Side-chain substitutions in a minibinder against an Arthrobacter primase-domain protein

The site posed a problem of mixed chemistry: exposed leucines, isoleucines and prolines lay among acidic side chains and open loop backbone, so a binder had to cover nonpolar surface without stranding the polar groups beside it. The target was a DNA primase/nucleoside triphosphatase C-terminal domain-containing protein from Arthrobacter.

Target sequence: MEQAQSGPVEDFLQECTITGLSESEATPAADLYGMYIIWCEQGQLDPVSSNSFSRRLRQSGNYPRRRNHESIYPGMLPTGPIPIQYILETDKPPSPNGPMSTFGS

Starting minibinder, 86 residues: SLKEALDKMRELYKKYKAAGYRLSKKMRKEFQYYAKEIVSLIKGNKAYRENPKLALLVEFYEKLEKRYGPKSGILMAAFMDGVSML

The binder's fourth helix lay against target I84, I87 and L88, and its fifth helix followed the target from P78 to I84. All structures here were modelled, and every effect on binding is a prediction rather than a measurement. Each step altered the incumbent, meaning the best design up to that point, and was compared with it.

Step 1. L64V and D81V were made together. Binder L64, in helix 4, had rested on target I87, while D81, in helix 5, had hydrogen-bonded to target T79 and the G80 backbone. The pair was predicted to compromise affinity severely and was dropped. V64 still reached I87 and V81 touched G80, but both hydrogen bonds vanished, the binder shifted, and its L56 and M85 lost packing. Valine's inability to serve those polar partners was a likely cause, although the shortening at position 64 may have contributed.

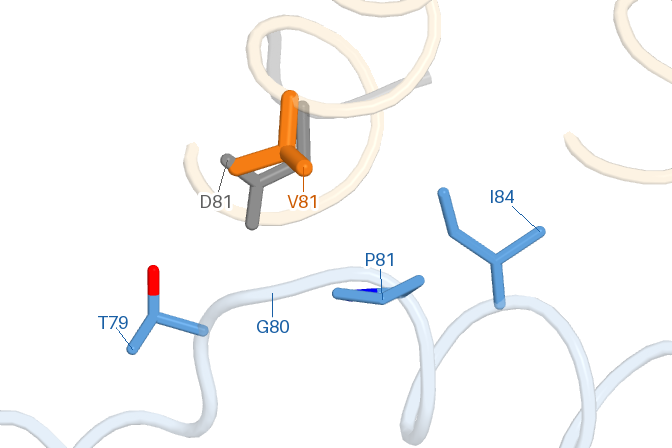
D81V beside target T79, G80, P81 and I84, with the old side chain in gray, the new one in orange and target residues in blue. The close-ups each come from a single predicted structure, whose polar contacts are dashed; the text counts only contacts that most of the models share.

Step 2. F60D and R67F both lay in helix 4. Binder F60 had covered target I84, I87 and L88, and R67 had lain along target I87 and T90, hydrogen-bonding to the T90 backbone. Predicted binding dropped sharply, so the starting design remained the incumbent. The variant could not be placed reliably on the target. A carboxylate facing aliphatic side chains would be costly to bury, and phenylalanine could not replace arginine's hydrogen bond, so either change could have been responsible.

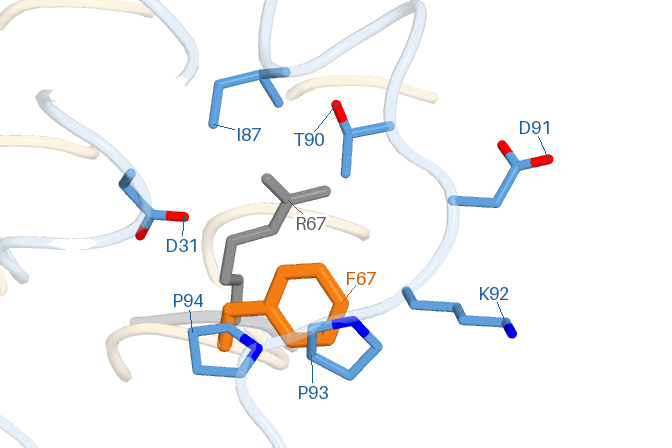
R67F, with the variant laid onto the earlier design's pose, near target D31, I87, T90 and K92.

Step 3. R28M was combined with F60D. Binder R28, in helix 2, had formed a salt bridge with target E25, and F60 had sat on the target's I84, I87 and L88 patch. Relative to the incumbent, the substitutions greatly weakened the modelled association and were discarded. No dependable bound arrangement emerged. The recurrence of F60D cast suspicion on the aspartate, though the cost of removing the salt bridge could not be separated.

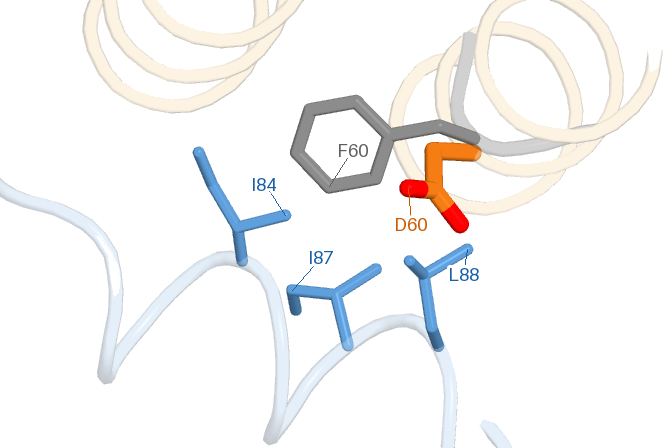
F60D superimposed on the earlier design's pose, with target I84, I87 and L88.

Step 4. K63F and I74V changed helices 4 and 5. Binder K63 had leaned on target I87, hydrogen-bonded to the L88 backbone and paired with D91, while I74 had touched target P78. The variant was predicted to bind far less tightly than the incumbent and was set aside. Its contacts were too uncertain to describe. Phenylalanine could supply neither of lysine's polar interactions, and valine may have reached the proline less well.

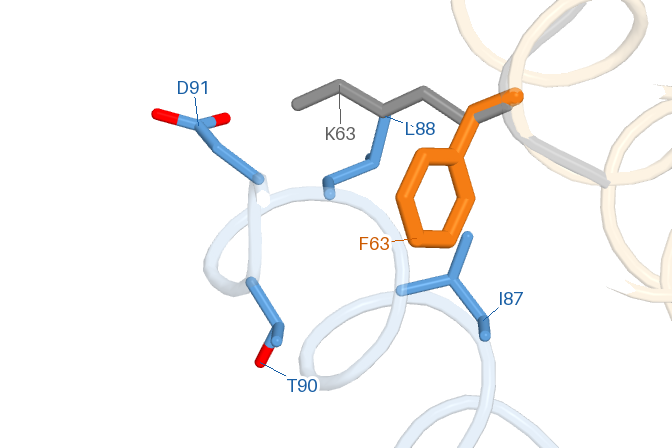
K63F overlaid on the earlier design's pose, among target I87, L88, T90 and D91.

Step 5. A77Q lengthened a helix 5 residue that had only grazed target L77 and P78. The computed effect on binding was positive, and the variant became the incumbent. Binder Q77 lay against target I18 and L77 and hydrogen-bonded to T79 and the P78 backbone. The longer side chain apparently occupied space that alanine had left open, though packing and hydrogen bonding could not be weighed separately.

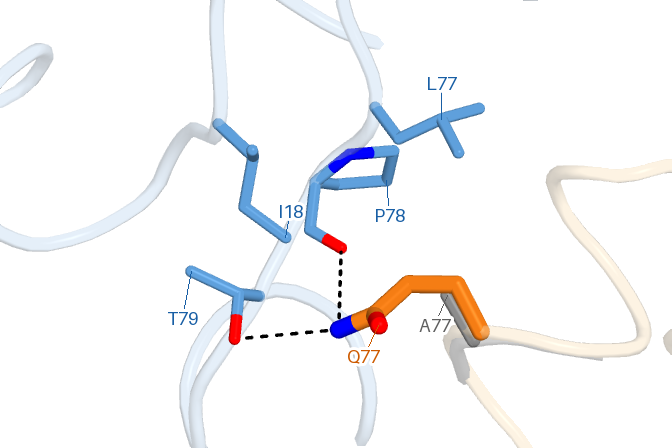
A77Q with target I18, L77, P78 and T79.

Step 6. F60K was paired with R67N. Binder F60 had still covered target I84, I87 and L88, while R67 had now held a salt bridge to target D31 besides its contacts with I87 and T90. The variant was expected to fall far short of the incumbent in binding and was not retained. It had no well-defined placement. Lysine probably suited the nonpolar patch as poorly as aspartate had, and the short, neutral asparagine could not preserve the salt bridge.

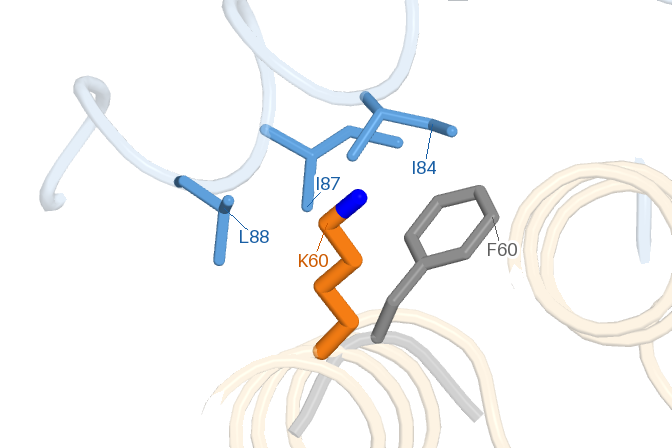
F60K with target I84, I87 and L88.

Step 7. I74M and Q77W were introduced in helix 5. Binder I74 had contacted target L77 and P78, and Q77 had touched target I18 and L77 while hydrogen-bonding to P78 and T79. The pair was predicted to leave affinity about unchanged, and the incumbent stood. M74 met target T27 and P78. W77 spread over target I18 and L77 through T79, keeping the P78 backbone bond but not the bond to T79. Elsewhere, binder Y16 and R67 gained hydrogen bonds to target E25 and Y86, respectively, while R28 lost its salt bridge. These gains and losses may have cancelled.

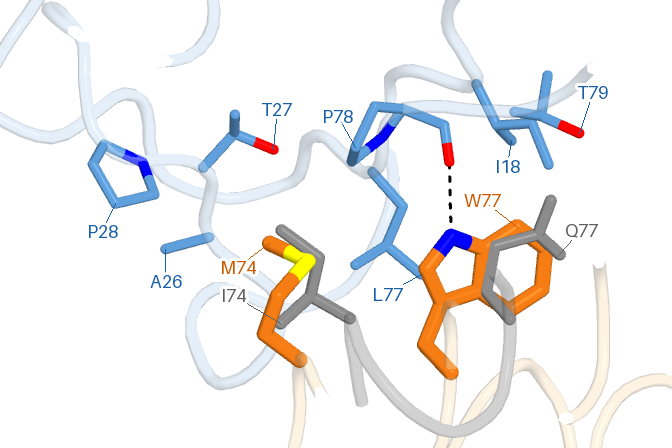
Q77W and I74M among target I18, T27, L77, P78 and T79.

Step 8. Y13N accompanied K63W. Binder Y13, in helix 1, had merely brushed target T79, whereas K63 had engaged target I87, the L88 backbone and D91. Modelled binding fell steeply, and neither substitution was kept. No trustworthy complex was obtained. As in step 4, an aromatic ring had replaced the lysine's charged tip, a plausible cause, although losing Y13 might also have disturbed the binder's own fold.

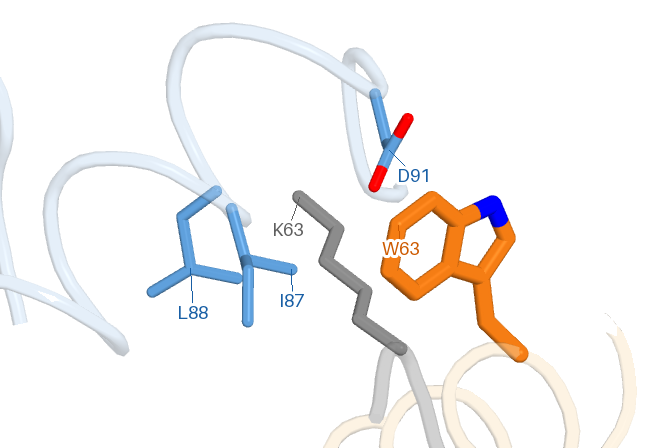
K63W near target I87, L88 and D91.

Step 9. Y21F removed the hydroxyl from a binder loop residue that had rested on target I18. It did not appreciably alter the predicted association, so tyrosine stayed. F21 made the same contact, suggesting that the ring sufficed for it.

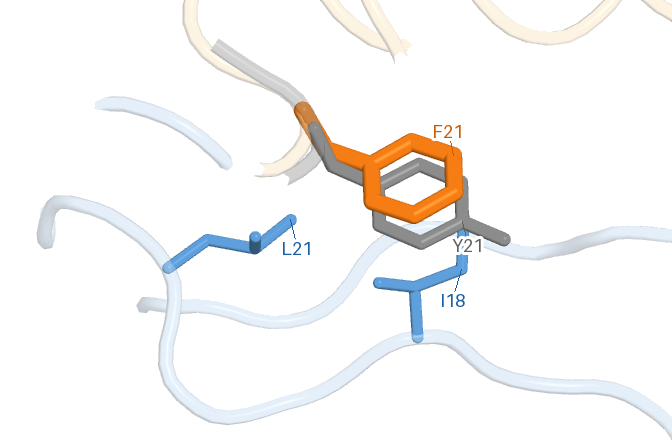
Y21F beside target I18 and L21.

Step 10. Y16V shortened a helix 1 residue that had scarcely reached target L77. The variant was predicted to bind about as tightly as the incumbent, which was retained. V16 had no persistent target contact. Binder R22 gained a hydrogen bond to the target G20 backbone, while I74 left target L77 and Q77 lost its bond to the target P78 backbone. Position 16 appeared to be peripheral.

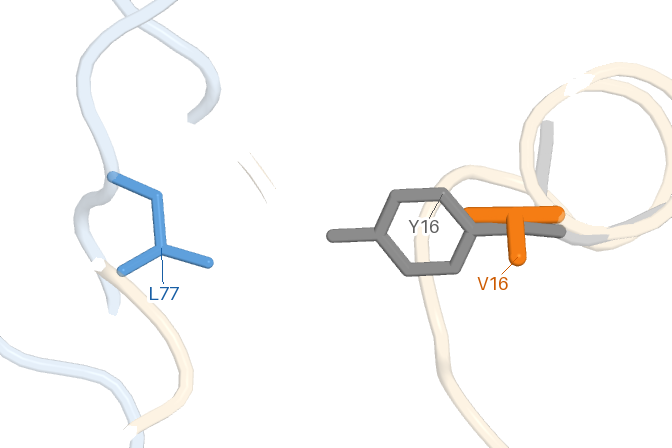
Y16V with target L77.

Step 11. Y21M and Y68H replaced two tyrosines. Binder Y21 had touched target I18, and Y68, in helix 4, had packed against target P28 and I87 while hydrogen-bonding to D31. The computed effect on binding was strongly negative, and the pair was rejected. The binder's position became uncertain. Histidine was perhaps too short to reach D31 while covering the nonpolar residues, but a contribution from M21 could not be excluded.

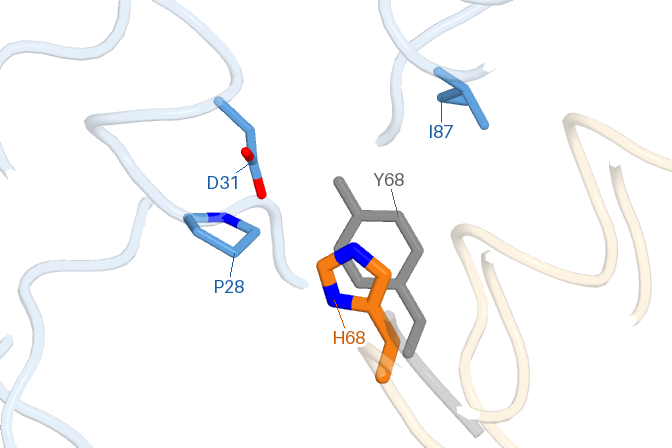
Y68H with target P28, D31 and I87.

Step 12. Q77L and M85L placed two leucines in helix 5. Binder Q77 had contacted target I18 and L77 and hydrogen-bonded to P78 and T79, and M85 had covered target G80, P81 and I84. The variant was expected to surpass the incumbent in binding, and both substitutions were carried forward. Binder L77 packed against target L77 and T79 without glutamine's hydrogen bonds, L85 kept methionine's partners, and I74 lost touch with target L77. The contacts alone did not explain the gain. Leucine's helix preference and easy burial may have helped at either position.

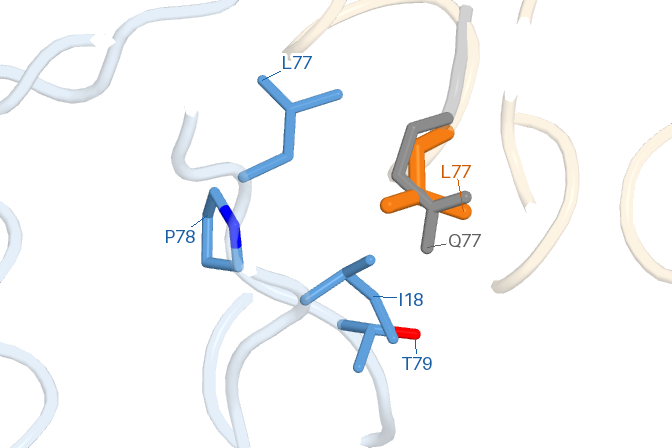
Q77L with target I18, L77, P78 and T79.

Step 13. Y68K was made with D81F. Binder Y68 had lain against target P28, D31 and I87 with a hydrogen bond to D31, and D81 had bonded to target T79 and the G80 backbone. The pair was predicted to compromise affinity heavily, leaving the incumbent in place. No binding mode could be assigned with confidence. Losing the ring and hydroxyl at 68, or forcing a bulky ring against the target loop at 81, could each have accounted for this.

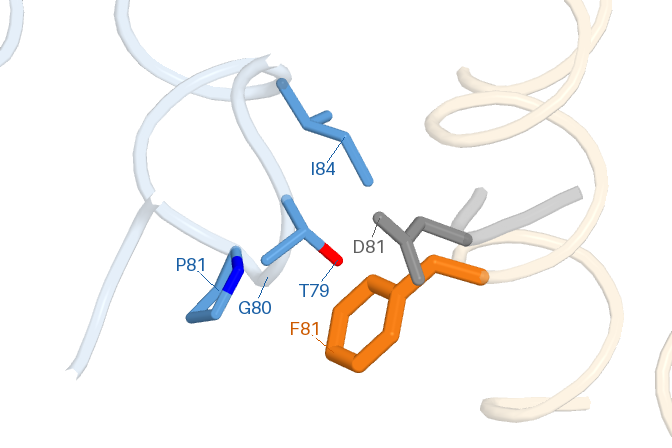
D81F near target T79, G80, P81 and I84.

Step 14. R67H and D81T replaced two charged residues. Binder R67 had rested on target I87 and hydrogen-bonded to its backbone and to T90, and D81 had held target T79 and G80. Predicted binding dropped a long way, and the variant was discarded. H67 touched I87 and bonded to target D31 in place of arginine's hydrogen-bond partners. T81 contacted target G80 and I84 without hydrogen bonds, and binder L85 lost target P81. As in step 1, packing at position 81 seemed a poor exchange for aspartate's bonds, though histidine may have shared the blame.

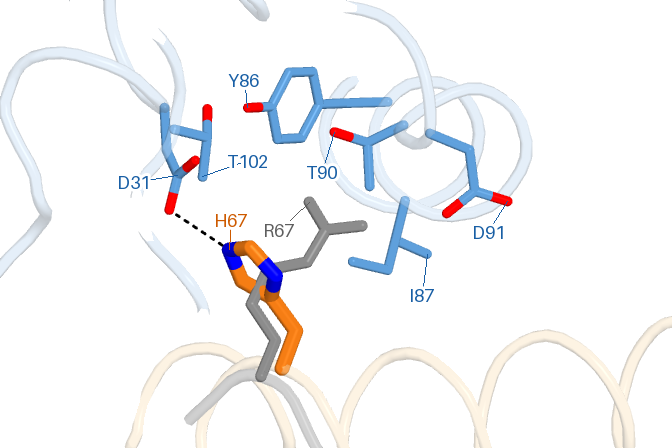
R67H among target D31, Y86, I87, T90 and D91.

Step 15. F60L and A78L changed helices 4 and 5. Binder F60 had covered target I84, I87 and L88, while A78 had only skimmed I84. The modelled effect on binding was positive, and the variant became the incumbent. L60 retained phenylalanine's partners, L78 reached target P78, T79, P83 and I84, and binder R67 regained its salt bridge with target D31. Filling the space beside position 78 was a likely source of the gain, although neither substitution was tested alone.

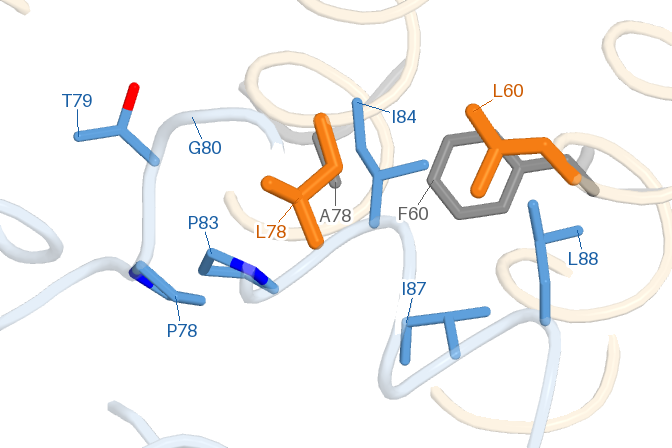
F60L and A78L with target P78, T79, P83, I84, I87 and L88.

Step 16. Y21F was applied to the new incumbent, in which binder Y21 had still leaned on target I18. Relative to that design, the computed association was essentially unaltered, and the substitution was not adopted. F21 preserved the contact, again implying little role for the hydroxyl.

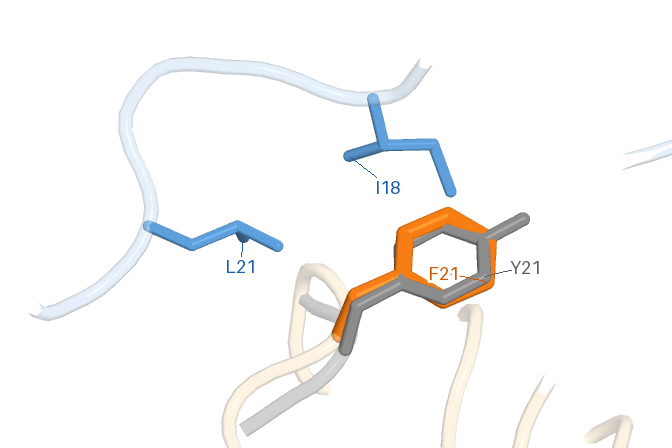
Y21F with target I18 and L21.

The best design overall came from step 15. It differed from the start by F60L, A77L, A78L and M85L, had a confidently modelled interface, and was predicted to bind far better.

Final sequence: SLKEALDKMRELYKKYKAAGYRLSKKMRKEFQYYAKEIVSLIKGNKAYRENPKLALLVELYEKLEKRYGPKSGILMLLFMDGVSLL

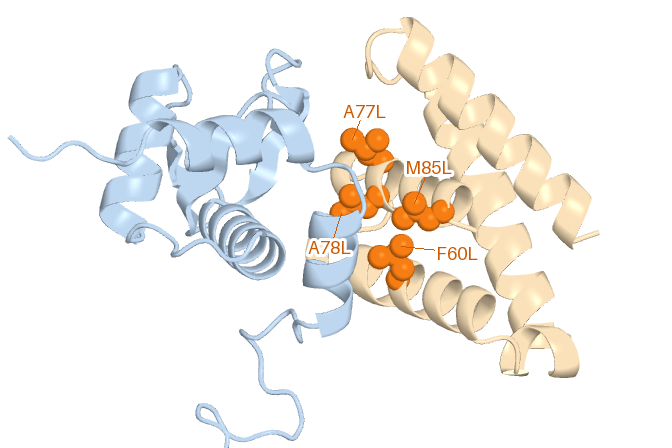
The whole final complex, with the target in pale blue, the binder in pale orange and side chains that differ from the start as orange spheres.

The predictions favored a nonpolar face on binder helices 4 and 5. Leucine at 60 covered target I84, I87 and L88, as phenylalanine also did, with binder L64 alongside. Leucines at binder 77 and 78 reached the target's L77 to T79 stretch, which alanines had hardly met, while binder I74 and L85 rested on target P78 and P81. Around this face, the predictions favored keeping specific polar side chains: aspartate at 81 for target T79 and G80, lysine at 63 for the target L88 backbone, arginine at 67 for target D31 and T90, and tyrosine at 68 for target P28, D31 and I87. Binder position 16 tolerated valine, and position 21 accepted phenylalanine.

The predictions disfavored variants with a charge at 60, an aromatic ring at 63, or any tested replacement of binder R67, Y68 or D81. Each of those changes came with a second substitution, so these cautions rested on recurring patterns. Overall, the models favored filling the nonpolar centre of the site while preserving the hydrogen bonds and charge pairing at its edges.